# Side-chain replacements in a minibinder against fatty acid binding protein 9

The target was fatty acid binding protein 9.

Target sequence: LPGLAIMIEPFLGTWKLVSSENFEEYMKQLGMSTAARNLAGLAKPRISISVNGDEVNIKTESSFKNTEISFKLGEEFDETTADNRKVKEYAMNKTVSTRIYEKV

Starting binder: MERLRILFILIRSDGRQVLIEVLIPFFEPEGAEEIAEEEARRYARRNPGGTIAYLIIEVEKEN

All structures and binding effects described here were predicted by computation, and none was measured.

## Trial 1

The binder replacements E21->L, L23->K and A44->S gave a far poorer predicted binder than the starting design, which remained the template. On the binder's second strand, E21 had formed a salt bridge with target R99 and a hydrogen bond with target Y101, neither of which leucine could supply. Lysine at 23 still reached target Y26 but lost target F23. Backbone pairing survived at both positions, although the binder shifted, so the side-chain losses probably mattered. Helix position 44 made no lasting contact either way.

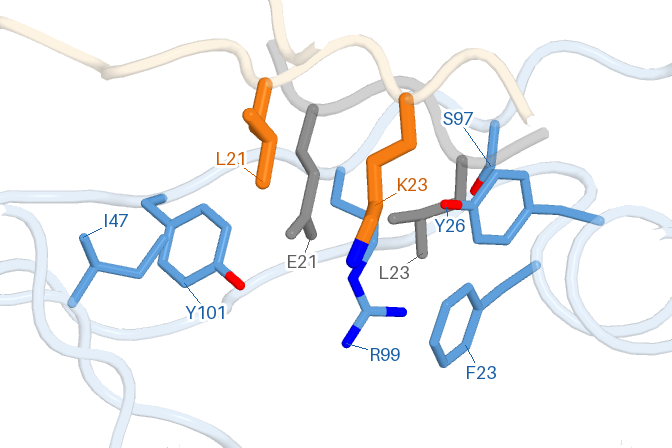
E21->L and L23->K near target F23, Y26, R99 and Y101, with old side chains gray, new ones orange and target residues blue. Each close-up shows one of several predicted models, with close polar atoms joined by dashes; only those that persist from model to model count as bonds in the text.

## Trial 2

Together, E37->R and Y43->I in the binder's helix were expected to help, and became part of the template. R37 only grazed target T80, while isoleucine gave up the tyrosine's packing against target T98 and I100. The benefit may have been indirect: binder E39 and R42 gained hydrogen bonds to target Y90 and T98, respectively, and binder L19 reached target I49.

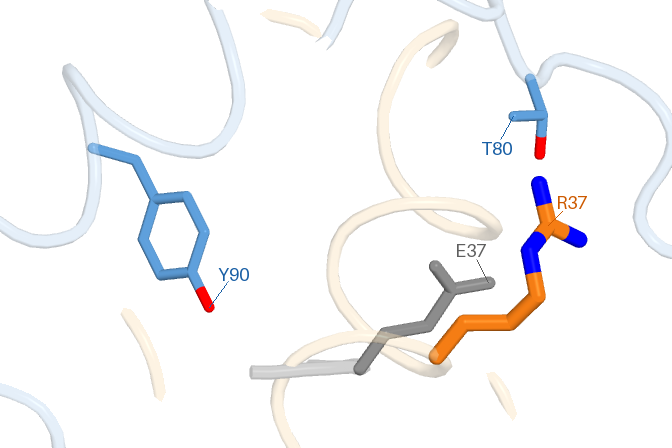
E37->R beside target T80 and Y90.

## Trial 3

Predicted binding was essentially unchanged by E30->D and E38->H, and neither was kept. Loop residue 30 traded faint contacts with target E79 and T81 for an equally faint one with target K86. In the helix, histidine rested against target V87 as glutamate had, suggesting little selectivity there.

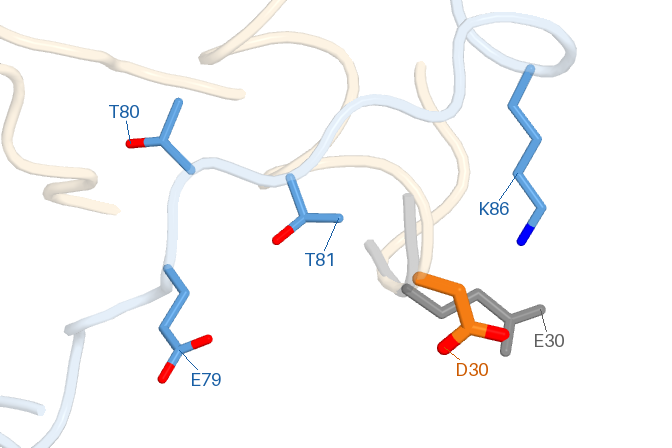
E30->D near target E79, T81 and K86.

## Trial 4

L23->I with E28->P made a predicted binder about as good as the template, which stayed. Isoleucine preserved the hydrophobic contact with target F23 and Y26 and the backbone bond to target S97. Proline removed a loop salt bridge to target K86 without evident net cost.

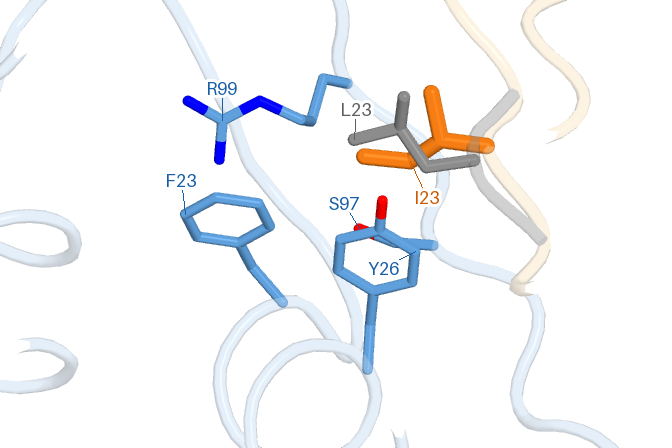
L23->I among target F23, Y26 and S97.

## Trial 5

A better predicted binder, and a new template, came from I24->R, A53->R and I56->P. On the second strand, R24 exchanged packing against target Y90 and V96 for a hydrogen bond to the Y90 backbone and contact with target K94. R53, on the third strand, brushed target I6, M7 and F11. Loop position 56, previously unengaged, now set its proline ring against target F71 and F77. This nonpolar contact plausibly contributed, though no replacement was isolated.

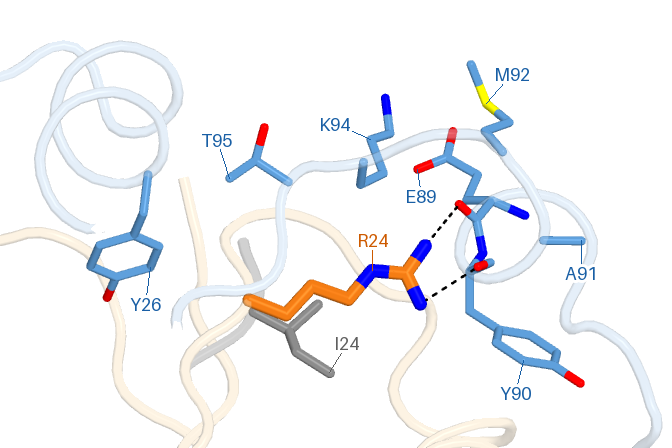
I24->R beside target Y90 and K94.

## Trial 6

The pair I9->Y and L23->N was expected to hurt and was discarded. On the first strand, tyrosine retained the contacts with target P10, F11 and W15, although nearby binder I11 lost target P10. Asparagine, like lysine earlier, lost target F23, suggesting that this aromatic patch suited a nonpolar partner.

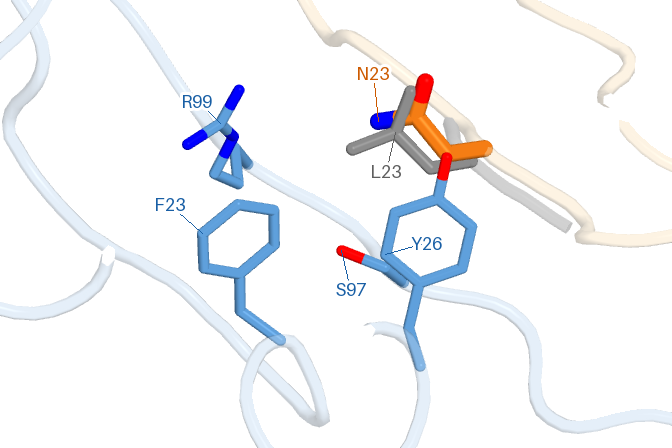
L23->N facing target F23 and Y26.

## Trial 7

With E34->R and E38->I, predicted binding hardly moved, so the template stood. E34 had merely skimmed target R85, and neither new helix residue engaged the target steadily, consistent with peripheral positions.

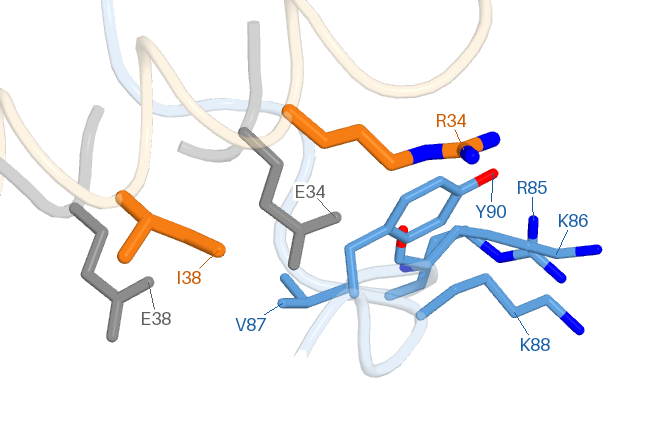
E34->R and E38->I near target R85 and V87.

## Trial 8

V22->R and E62->K were expected neither to help nor to hurt, and were not adopted. Arginine turned slight second-strand contacts into packing against target V96 and T98, with a hydrogen bond to T98. Position 62, on the fourth strand, stayed loosely beside target L30. The added contacts brought no net predicted gain.

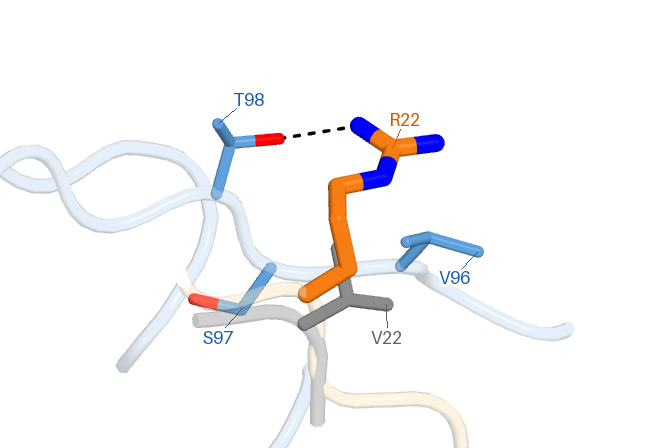
V22->R alongside target V96, S97 and T98.

## Trial 9

Combining R5->H and E62->D produced a poorer predicted binder, leaving the template in place. R5 had reached from the first strand to hydrogen-bond with target T60, whereas the shorter histidine found no stable partner. This was the likelier cause, since position 62 touched target L30 only lightly before and after.

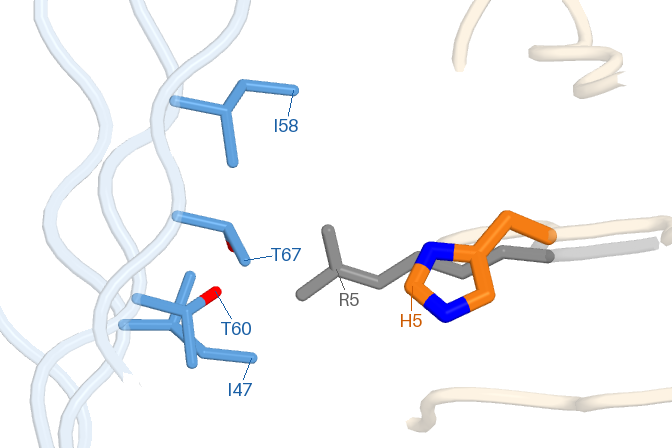
R5->H near target I58 and T60.

## Trial 10

E28->P and E38->R were jointly expected to help and entered the template. Proline dropped a marginal loop contact with target K86, and arginine just reached target V87 from the helix. These contacts explained little. Elsewhere, however, binder L55 regained target F71 and binder E62 formed a salt bridge with target K65, so a subtle repositioning may have been responsible.

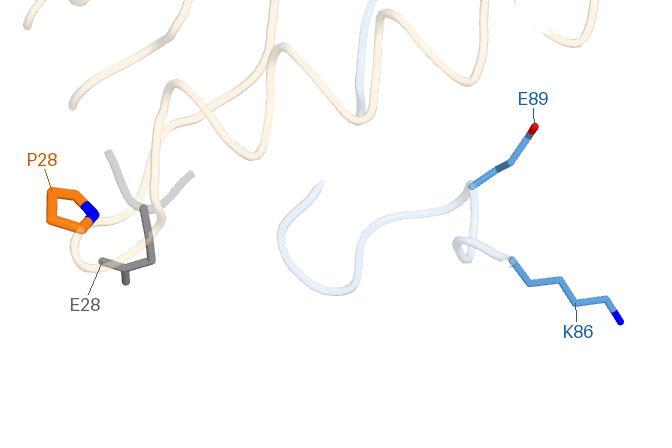
E28->P near target K86 and E89.

## Trial 11

The design carrying R41->P and R45->V was a much poorer predicted binder and was set aside. Neither position contacted the target steadily, before or after. Proline lacks the backbone NH needed within a helix, and valine is a weak helix former, so damage to the binder's fold was a plausible cause.

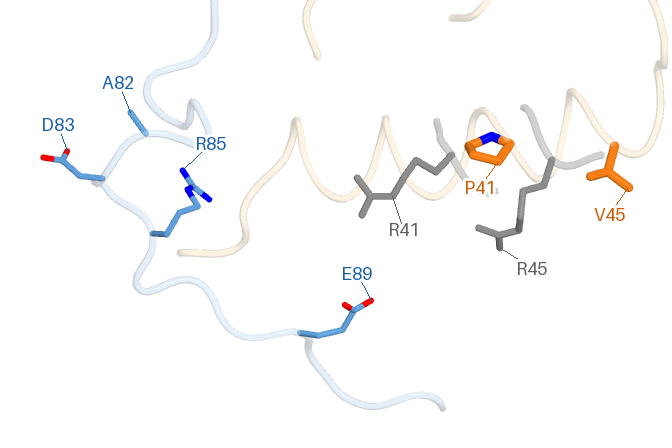
R41->P and R45->V, with target D83, R85 and E89.

## Trial 12

F8->H with P56->M was expected to hurt, and the template was retained. Methionine extended the loop's contact from target F71 to target I58 and I69, while first-strand position 8 only grazed target F11 in either form. Binder I11 and E62 lost target P10 and K65, respectively. Losing the phenylalanine, or the proline's rigidity, may have outweighed the extra packing.

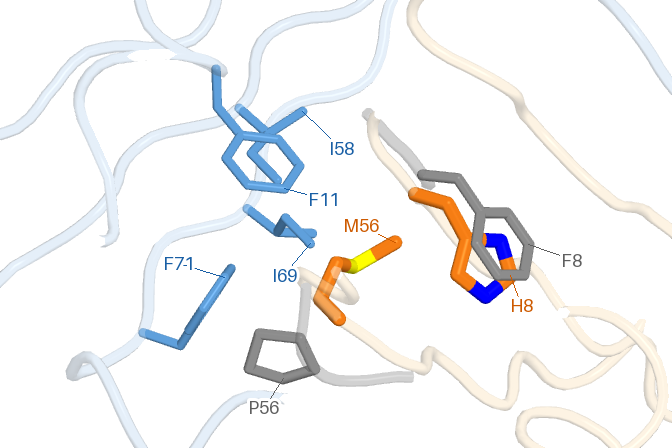
P56->M and F8->H with target F11, I58, I69 and F71.

## Trial 13

Pairing F8->H with L23->I also gave a poorer predicted binder, which was not kept. Isoleucine again held target F23 and Y26, and had been tolerated in trial 4. Suspicion therefore fell on histidine. Its slight contact with target F11 matched the phenylalanine's, so F8 may have served the binder's own structure.

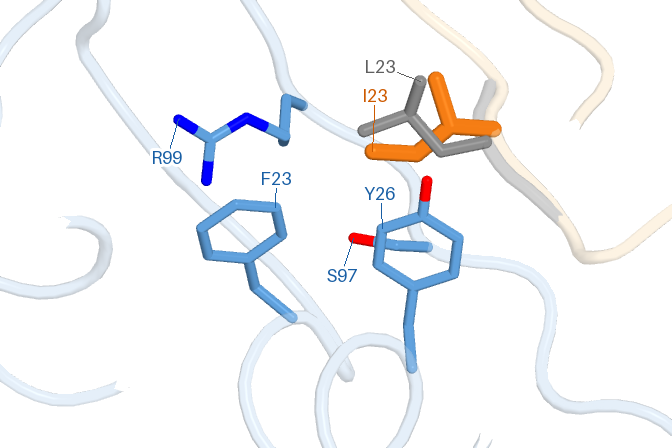
L23->I against target F23, Y26 and S97.

## Trial 14

E39->G and L55->A were expected to hurt severely and were rejected. Loop residue L55 had lain against target F11, I58 and F71, but alanine reached only F11, presumably leaving this hydrophobic surface underfilled. Glycine removed just a faint contact with target V96, though it may also have loosened the helix.

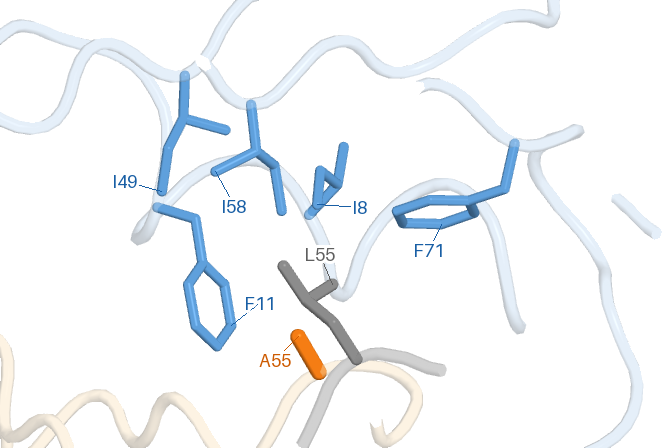
L55->A among target F11, I58 and F71.

## Trial 15

Introducing L19->M and E58->Y yielded a poorer predicted binder, so the template carried on. Second-strand L19 had nestled among target F11, W15, I47, I49 and Y101. Methionine lost F11 and I49, suggesting that branched leucine fitted better. On the fourth strand, tyrosine kept target I69 and added target F77, evidently without compensating.

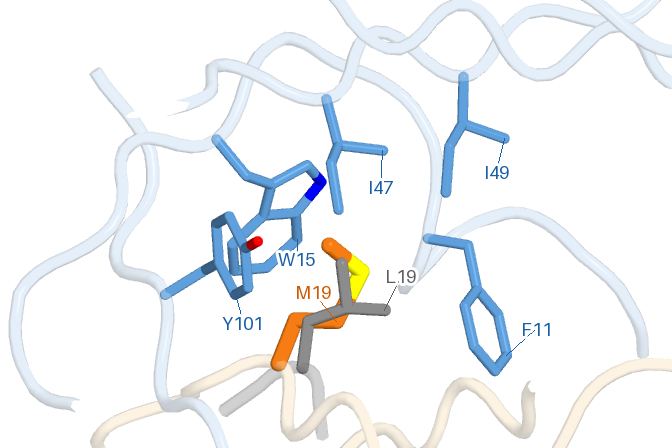
L19->M amid target F11, W15, I47, I49 and Y101.

## Trial 16

The combination of E21->L, R24->W and R46->K was expected to hurt and was dropped. Leucine kept the backbone bond to target R99 but lost the side-chain interactions with it and target Y101. Tryptophan met target V96 as arginine had, and helix position 46 remained unengaged. As in trial 1, binder R5 also lost target T60, and removing the glutamate seemed the likeliest cause of the decline.

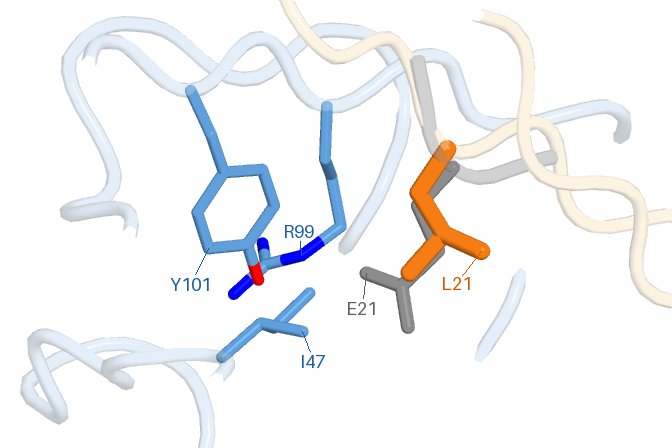
E21->L beside target R99 and Y101.

## Trial 17

F8->E and L55->Q resulted in a far poorer predicted binder and did not enter the template. Glutamine lost target I58 and F71, only brushing target I6 and F11. The binder shifted, and its P56 also left target F71. A polar amide probably suited this nonpolar surface badly, although the charge at position 8, still only lightly touching target F11, may have contributed.

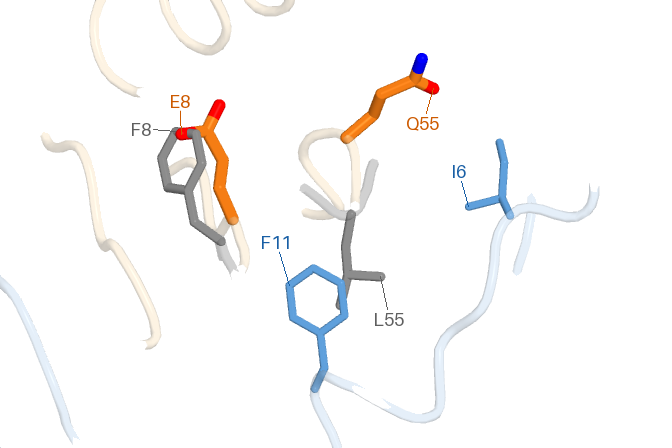
L55->Q and F8->E near target I6 and F11, with the old binder superimposed on the new pose.

## The resulting design and the target's preferences

The best design was the template from trial 10, a far better predicted binder than the start, with a confidently modelled interface. It carried I24->R, E28->P, E37->R, E38->R, Y43->I, A53->R and I56->P.

Final binder: MERLRILFILIRSDGRQVLIEVLRPFFPPEGAEEIARREARRIARRNPGGTIRYLPIEVEKEN

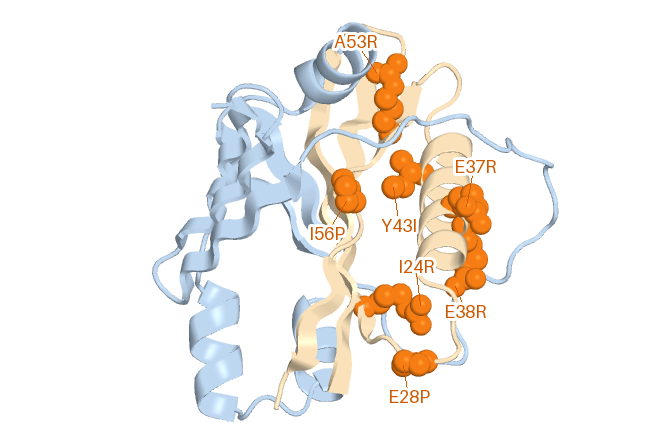
The final complex, with the target pale blue, the binder pale orange and the side chains differing from the start as orange spheres.

Because replacements came in groups, the preferences of single positions remained inferences. The predictions favored a binder strand paired through positions 19, 21 and 23 with the backbone of target Y101, R99 and S97. Along it, they favored leucine at 19 for the hydrophobic cluster around target W15, glutamate at 21 for target R99 and Y101, and leucine or isoleucine at 23 for target F23 and Y26. Beyond that strand, they favored arginine at 5 to reach target T60, isoleucine at 9 against target P10, F11 and W15, and leucine at 55 with proline at 56 against target F71.

The predictions disfavored polar residues at binder positions 8, 23 and 55, a small residue at 55, loss of the acid at 21, and proline or glycine within the helix. The gains came around a preserved core, and extra contacts alone did not ensure a better predicted binder.